The target is a bacterial SDR family oxidoreductase.

Target sequence: MDILVNNAGVNIRKPIEEFDEASWDLVQDTNLKAPFLCSRAVARPMKEQQYGRVINLSSMLGLVALPERSAYCSSKGGVIQLTKVLALEWAPYNINVNALCPGPFATELNTVVMNNPQANQLFLNHIALGRWGRPEELGPVIIFLASEASSFMTGAALVVDGGWTAE

Starting binder sequence: MSKEEVIEEVAEILDELAKKHNLAVLAVDLKKSEEVKMAKTSEEYKKIIEDSGDGGPHIIFPKESLEELEKDAKLLGKLII

A model of the two together, with the target as the first chain:
Amino acid sequence: MDILVNNAGVNIRKPIEEFDEASWDLVQDTNLKAPFLCSRAVARPMKEQQYGRVINLSSMLGLVALPERSAYCSSKGGVIQLTKVLALEWAPYNINVNALCPGPFATELNTVVMNNPQANQLFLNHIALGRWGRPEELGPVIIFLASEASSFMTGAALVVDGGWTAE
Amino acid sequence: MSKEEVIEEVAEILDELAKKHNLAVLAVDLKKSEEVKMAKTSEEYKKIIEDSGDGGPHIIFPKESLEELEKDAKLLGKLII
């Protein structure tokens, strides 16, 4: 039990005045509470063995925002801060904790945007590389964060977003 | 894709990766026990997701699997939702 990838994710899009508490709680519990629970479950085994790698899936929307994603953006921002706290607490135990912050990838979470021609074009206009990321492009990044190649990296938010947040 | 189709696709990828790389999925019942459960097969995964309603898999594996898992990195990326 050496490498944990916290890959929980759900998005519900509503203006803040239309956000019911059940939808809000579902997003927070899935995106933020679940990574906490899984991290708590591996803490003792990883500390005892003096080795671990924890990779938390955040989002570019943990760093910047879009309208109607109040629950999503806040949950993913929380993952970035959780990553930092665990990195600091676990560094003495040779456990690295990092966040991966994907931008617009062609995944289930984004089918609503991709299937709307106007929204899709607005997204493409903001992606410097001019295309959606392919899910296959994230696997090698996970391997990098899990490997000795990233041994000096902890508490970081690694952005893979086609240049979206660079401007 | 429907939620059921996504679950089936993840389950198929899990079967491929778990057997080959000693990879497992963790799932959390957020509403009842806050219990963390482990699935090493697609059947275990499907049962846990049906019971818990957890969104997407949490993935755990030993460091010894990294070299071979790197050869399947593209497939691993498809588990990321």
């Amino acid at each position: 039990m050496d490498i944990l990838v916290n890959n929980a994710g759900v998005n519900i899009r509503k203006p803040i005045e239309e956000f019911d508490e059940a939808s809000w709680d579902l997003v927070q519990d899935t995106n933020l509470k679940a990574p906490f629970l899984c991290s708590r479950a591996v803490a003792r085994p990883m500390k005892e063995q003096q080795y671990g790698r924890v990779i938390n899936l955040s989002s570019m929307l943990g760093l910047v925002a879009l309208p109607e994603r109040s629950a999503y953006c806040s949950s993913k921002g929380g993952v970035i801060q959780l990553t930092k706290v665990l990195a600091l607490e676990w560094a003495p135990y040779n456990i690295n904790v990092n966040a991966l912050c994907p931008g617009p990838f062609a995944t289930e979470l984004n089918t609503v945007v991709m299937n709307n021609p106007q929204a899709n074009q607005l997204f493409l206009n903001h992606i410097a590389l001019g295309r959606w990321g392919r899910p296959e492009e994230l696997g090698p990044v996970i391997i990098f964060l899990a490997s000795e190649a990233s041994s000096f990296m902890t508490g970081a938010a690694l952005v893979v977003d086609g240049g979206w947040t660079a401007e | 894709m429907s939620k059921e189709e996504v679950i089936e696709e993840v389950a198929e990828i899990l079967d491929e990766l778990a057997k080959k790389h000693n990879l497992a999925v963790l799932a959390v019942d957020l509403k009842k026990s806050e219990e963390v459960k482990m699935a090493k097969t697609s059947e275990e995964y499907k049962k846990i997701i049906e019971d818990s309603g957890d969104g997407g898999p949490h993935i755990i594996f030993p460091k010894e699997s990294l070299e071979e898992l790197e050869k399947d990195a593209k497939l691993l990326g498809k588990l990321i939702i």

Every structure and outcome described here is predicted by computation rather than measured.

The first variant has tryptophan in place of Glu70, which lies in the binder's third helix against the target's Ile143. It scores about level with the starting design, which remains the reference (the best design so far). The tryptophan reaches the target's Pro140 as well as Ile143, but covering more of this nonpolar patch brings no evident benefit.

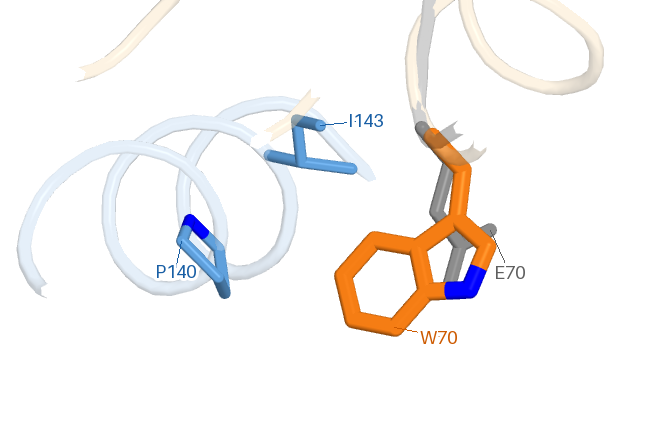
Tryptophan in place of Glu70 near the target's Pro140 and Ile143, with the old side chain gray, the new one orange and target residues blue. The close-ups each come from a single predicted structure, whose polar contacts are dashed; the text counts only contacts that most of the models share.

The next edit is arginine in place of Lys63. This third-helix lysine touches the target's Asp2 and Tyr51 and makes a backbone hydrogen bond with Asp2. The variant scores above the reference and replaces it. Arginine keeps the same contacts, while the binder's Ile80 picks up the target's Ile142. A positive charge should suit the acidic Asp2, but lysine has one too, so the local contacts do not explain the gain.

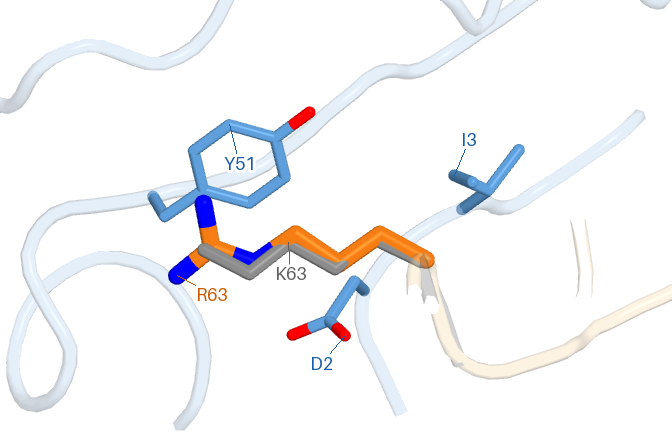
Arginine in place of Lys63, with the target's Asp2, Ile3 and Tyr51.

Two neighboring edits put threonine in place of Ala73 and tyrosine in place of Lys74. The alanine rests on the target's Gly139 and Pro140, and the lysine on its Glu136. This variant is expected to be a weaker binder, and it is set aside. Threonine keeps the alanine's contacts, but tyrosine only grazes the target's Pro135 and Glu136. Losing a positive charge beside the glutamate may matter, as may fitting a branched residue into a close helix contact.

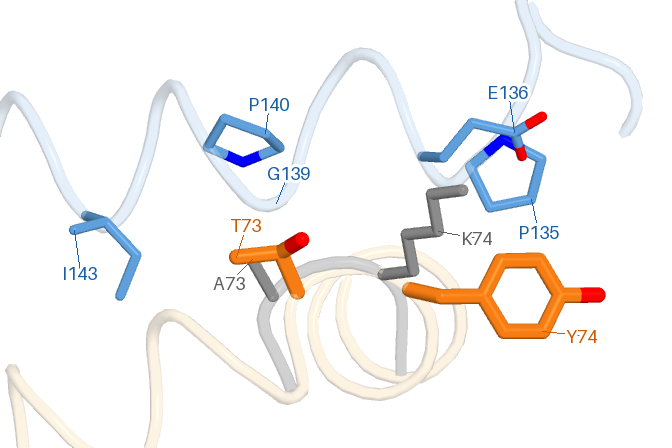
Threonine in place of Ala73 and tyrosine in place of Lys74, with the target's Pro135, Glu136, Gly139, Pro140 and Ile143.

Another variant combines methionine in place of Phe61 with aspartate in place of Arg63. Phe61, in the binder's third strand, pairs its backbone with the target's Asp2 and Ile3 and leans on Ile3; Arg63 touches the target's Asp2 and Tyr51. The result scores far below the reference. Both new residues retain these contacts, and the aspartate even hydrogen bonds to Tyr51. A negative charge next to Asp2 is a plausible cost, though the loss of the phenyl ring could also contribute.

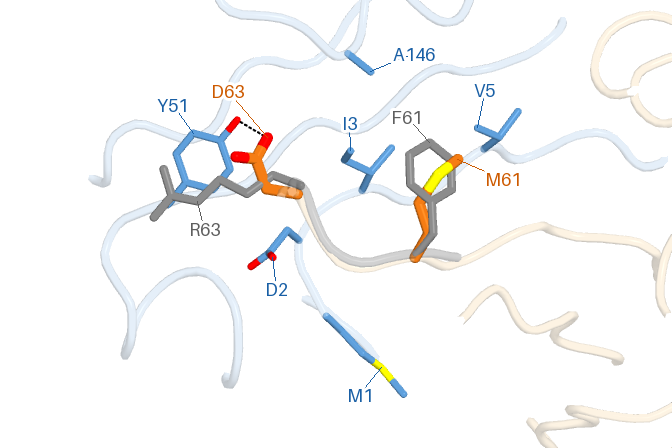
Methionine in place of Phe61 and aspartate in place of Arg63, with the target's Met1, Asp2, Ile3, Val5, Tyr51 and Ala146.

Next come asparagine in place of the binder's Met1, which touches the target's Glu108, and tyrosine in place of Phe61, the strand residue on the target's Ile3. A far weaker binder is expected, and the reference stands. The prediction cannot place this variant reliably on the target. Tyrosine's hydroxyl may be unwelcome in nonpolar surroundings, but its effect cannot be separated from that of the asparagine.

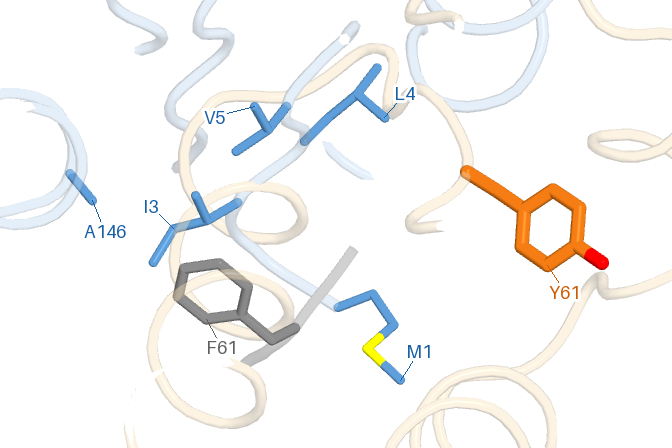
Tyrosine in place of Phe61, with the variant laid onto the earlier design's pose beside the target's Met1, Ile3, Leu4, Val5 and Ala146.

Aspartate in place of Phe61 is then tried alone, again changing the side chain that covers the target's Ile3. It scores far below the reference and is dropped. No dependable binding arrangement emerges. Here the loss belongs to one edit, probably because it removes hydrophobic contact and puts a charge where it is hard to solvate.

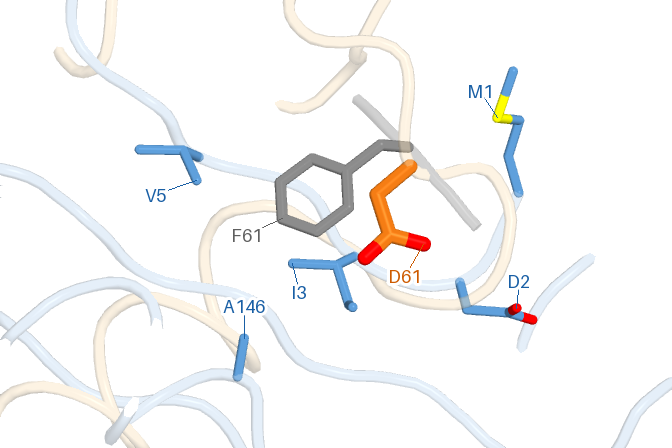
Aspartate in place of Phe61, with the variant laid onto the earlier design's pose beside the target's Met1, Asp2, Ile3, Val5 and Ala146.

The following variant has glycine in place of Glu34 and lysine in place of Arg63. The loop glutamate forms a salt bridge with the target's Lys33 and touches its Leu37, while the arginine meets its Asp2 and Tyr51. Predicted binding is essentially unchanged, so the reference keeps Glu34 and Arg63. Glycine gives up the salt bridge and merely brushes Leu37, and lysine reproduces the arginine's contacts. The salt bridge therefore seems dispensable, and arginine's earlier advantage does not show in this combination.

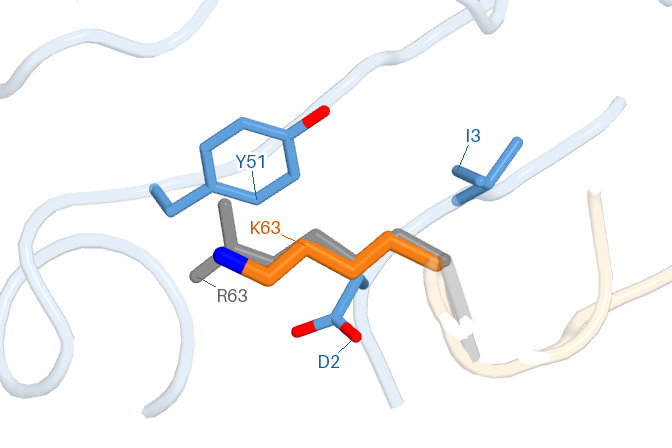
Lysine in place of Arg63, with the target's Asp2, Ile3 and Tyr51.

Tyrosine in place of Ser42 changes a second-helix position that has no consistent contact with the target. This variant is expected to be a stronger binder and becomes the reference. The tyrosine has no lasting contact either, but the interface shifts. The binder's Gly55 forms a backbone hydrogen bond with the target's Gly9, and its Ile60 meets the target's Leu4, while its Val28 leaves the target's Ala34 and Leu37. Any benefit is presumably indirect, perhaps through the binder's own fold.

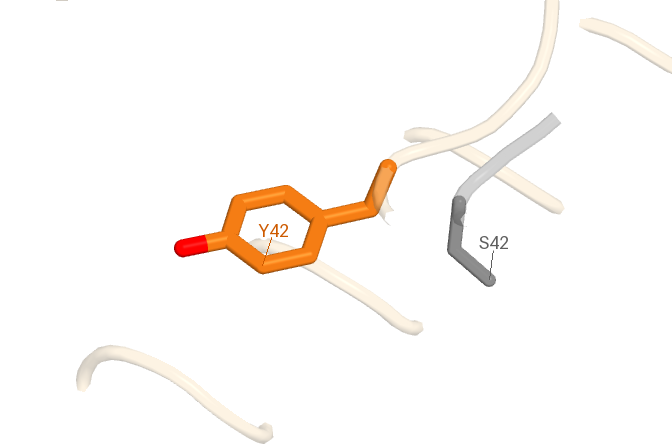
Tyrosine in place of Ser42, with no target residue near enough to be drawn.

Tyrosine in place of Phe61 is now paired with leucine in place of Ile81. Phe61 lies on the target's Ile3, and the terminal Ile81 touches the target's Gly9 and Leu109 and makes a backbone hydrogen bond with its Asn7. The pair scores far below the reference and is discarded. The binder's position becomes uncertain, as it did in the other Tyr61 variant. That repetition casts suspicion on the tyrosine, although neither variant tests it alone.

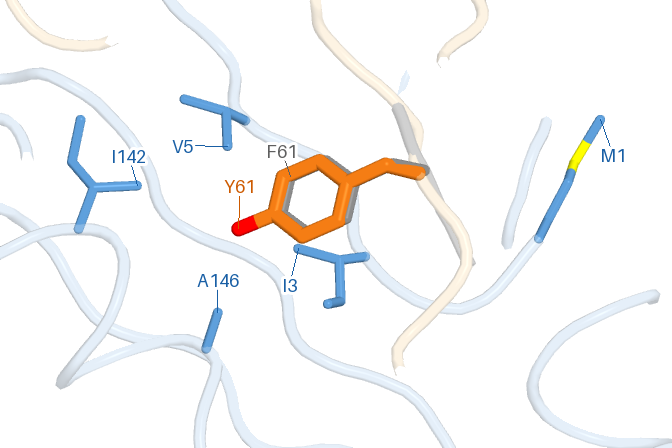
Tyrosine in place of Phe61, with the target's Met1, Ile3, Val5, Ile142 and Ala146.

The next edit is alanine in place of His58. This third-strand histidine hydrogen bonds to the target's Asn6 and fits against its Ala34, Pro35 and Cys38. Expected binding is weaker, so the histidine stays. Alanine still touches Asn6 and Cys38, but loses the hydrogen bond and the reach to Ala34 and Pro35. Histidine probably suits the site because it both fills the space between the target's strand and helix and supplies a polar partner.

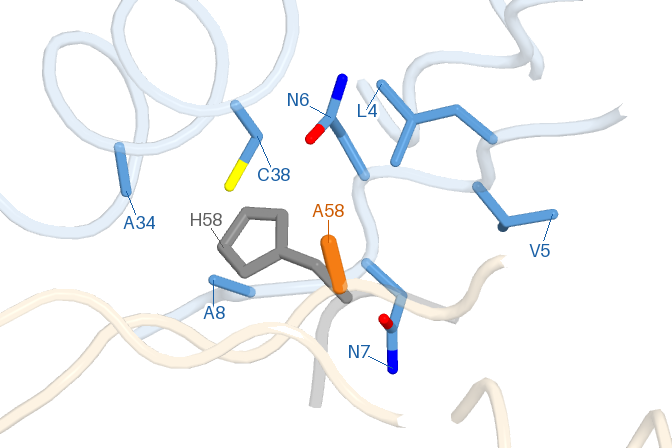
Alanine in place of His58, with the target's Leu4, Val5, Asn6, Asn7, Ala8, Ala34 and Cys38.

Proline in place of Ala73 alters the third helix where it meets the target's Gly139 and Pro140. The variant scores far below the reference and is not kept. Proline loses those contacts and only skims the target's Glu136. Lacking an amide hydrogen, it likely distorts the helix, which would fit the contact changes seen elsewhere in the interface.

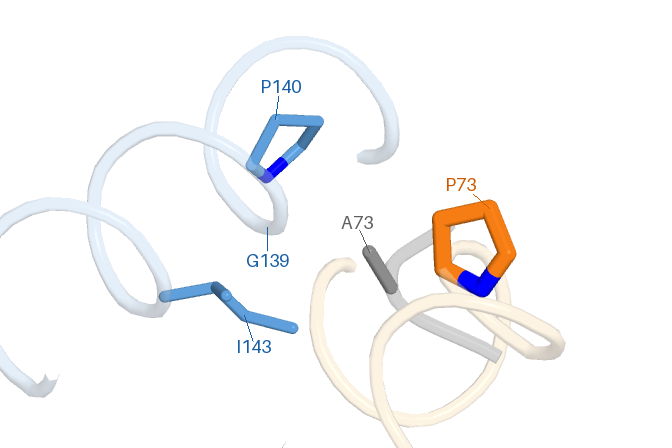
Proline in place of Ala73, with the target's Gly139, Pro140 and Ile143.

A further variant carries proline in place of Gly56, a loop residue in faint contact with the target's Asn7, and aspartate in place of Leu69, a third-helix residue on the target's Ile143. It is expected to be a far weaker binder, leaving the reference unchanged. The prediction settles on no trustworthy placement. Either edit could be responsible: proline restricts a loop where glycine allowed freedom, and aspartate brings charge to a hydrophobic contact.

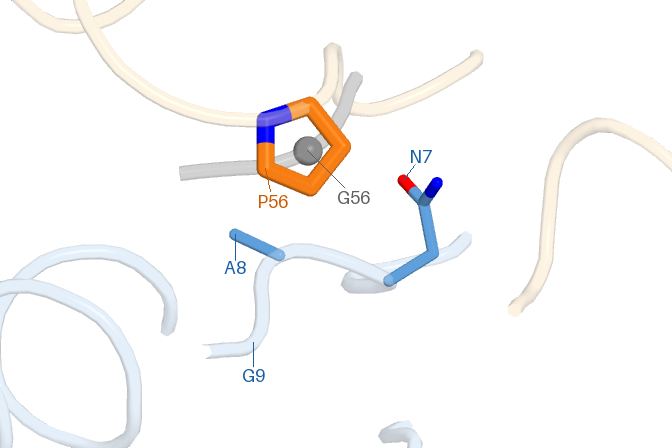
Proline in place of Gly56, with the target's Asn7, Ala8 and Gly9.

Two loop edits follow, phenylalanine in place of Leu30 and isoleucine in place of Pro57. The leucine touches the target's Asp29, and the proline makes a backbone hydrogen bond with the target's Asn7. Together they score above the reference, and both are carried forward. Phenylalanine spans the target's Asp29 and Ala34, while isoleucine adds backbone-to-backbone bonding with Asn7. The larger ring may cover the target's helix better, and isoleucine's amide hydrogen may extend the strand pairing, but the credit cannot be divided. The gain comes despite losing the salt bridge from the binder's Glu34.

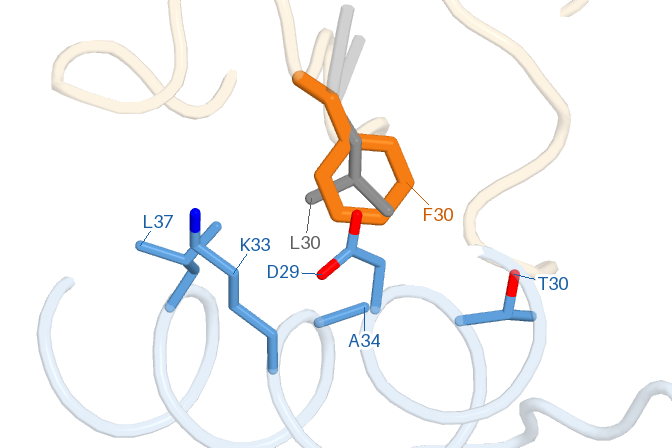
Phenylalanine in place of Leu30, with the target's Asp29, Thr30, Lys33, Ala34 and Leu37.

In the third helix, the next variant puts phenylalanine in place of Leu66 and isoleucine in place of Leu69. Leu66 sits against the target's Ile3 and Ala146, and Leu69 against its Ile143. The variant falls far below the reference, and both leucines stay. Phenylalanine leaves Ile3 and lies against the target's Ile143, Ala146 and Ser147, while isoleucine hardly reaches Ile143. Both replacements are hydrophobic, so side-chain shape is the likely issue at one or both positions.

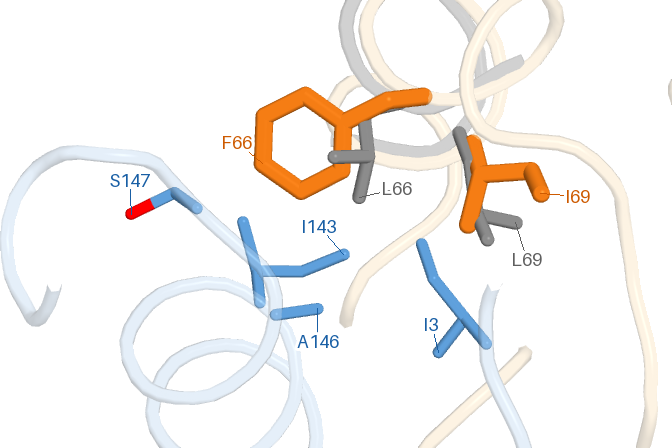
Phenylalanine in place of Leu66 and isoleucine in place of Leu69, with the target's Ile3, Ile143, Ala146 and Ser147.

Isoleucine in place of Phe61 is then combined with serine in place of Ala73. The old residues contact the target's Asp2 and Ile3, and its Gly139 and Pro140, respectively. This variant scores on a par with the reference, which is retained. Isoleucine keeps the side-chain contact and backbone pairing with Ile3, though not the bond to Asp2, and serine keeps the alanine's contacts. Position 61 apparently accepts a nonpolar, strand-favoring residue without a ring, and position 73 a small polar one.

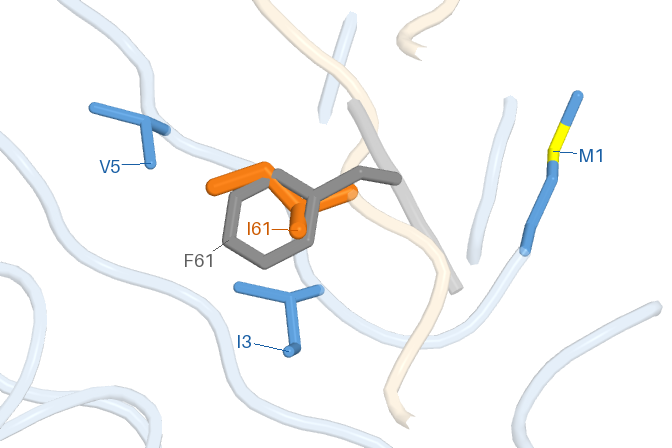
Isoleucine in place of Phe61, with the target's Met1, Ile3 and Val5.

Isoleucine in place of Val36 enlarges a loop residue that rests on the target's Leu37 and Ala41. The variant is expected to be a weaker binder, so valine remains. Isoleucine touches the same residues, and the contacts offer no explanation for the decline.

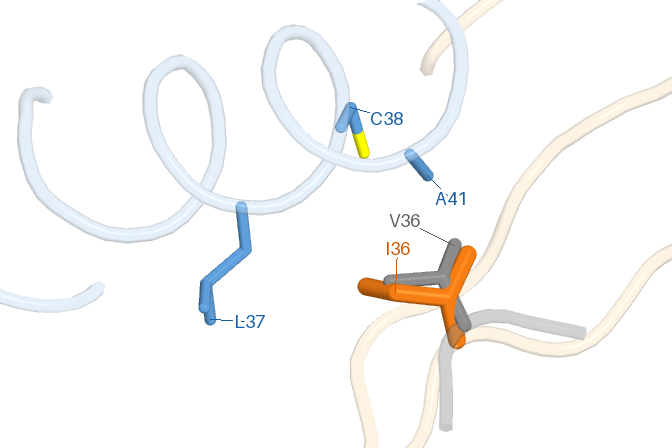
Isoleucine in place of Val36, with the target's Leu37, Cys38 and Ala41.

Leucine in place of Val6 changes a first-helix residue that just grazes the target's Glu108. It scores below the reference and is not adopted. Leucine makes fuller contact with Glu108, but the binder's Ile81 loses the target's Gly9. Added nonpolar bulk against a charged residue may offer little while disturbing the binder's other end.

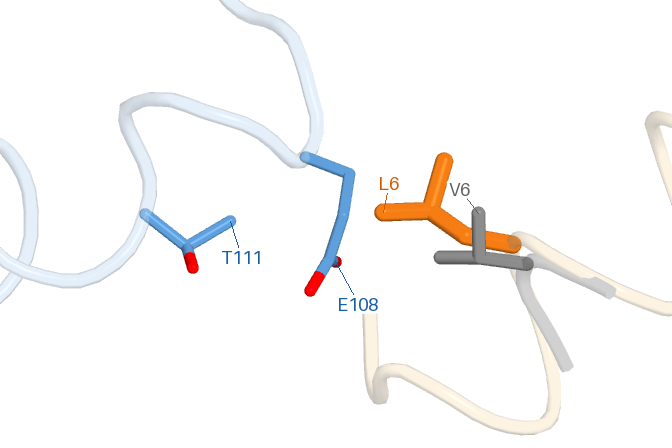
Leucine in place of Val6, with the target's Glu108 and Thr111.

The best design overall carries Phe30, Tyr42, Ile57 and Arg63. It scores far above the starting design, and its interface is predicted with confidence.

Final binder sequence: MSKEEVIEEVAEILDELAKKHNLAVLAVDFKKSEEVKMAKTYEEYKKIIEDSGDGGIHIIFPRESLEELEKDAKLLGKLII

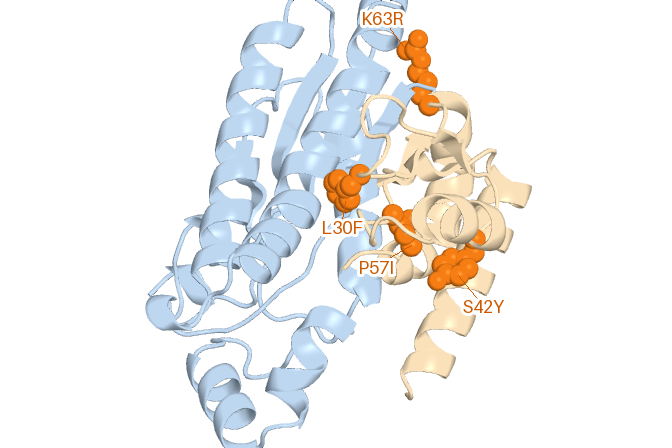
The whole final complex, with the target pale blue, the binder pale orange and side chains that differ from the start as orange spheres.

The predictions favor a binder that pairs residues 57 to 61 with the target's backbone from Asp2 to Asn7. Along that stretch they favor histidine at 58, bonding to the target's Asn6 and filling the space beside its helix, and a nonpolar phenylalanine or isoleucine at 61 over the target's Ile3. Isoleucine at 57 is favored together with phenylalanine at 30, which covers the target's Asp29 and Ala34. Valine is preferred at 36 and 6, and tyrosine at 42 appears to help from outside the interface.

On the third helix, the predictions favor a positive residue at 63 near the target's Asp2, leucines at 66 and 69 against its Ile3, Ile143 and Ala146, and a small residue at 73 against its Gly139 and Pro140. The best design also keeps Lys74 and Lys78 beside the target's Glu136. Aspartate at 61, alanine at 58 and proline at 73 are each disfavored on their own. Tyrosine at 61, aspartate at 63 or 69, and proline at 56 are suspect, though seen only alongside other edits. Extra bulk is not dependably rewarded, even where it adds contact.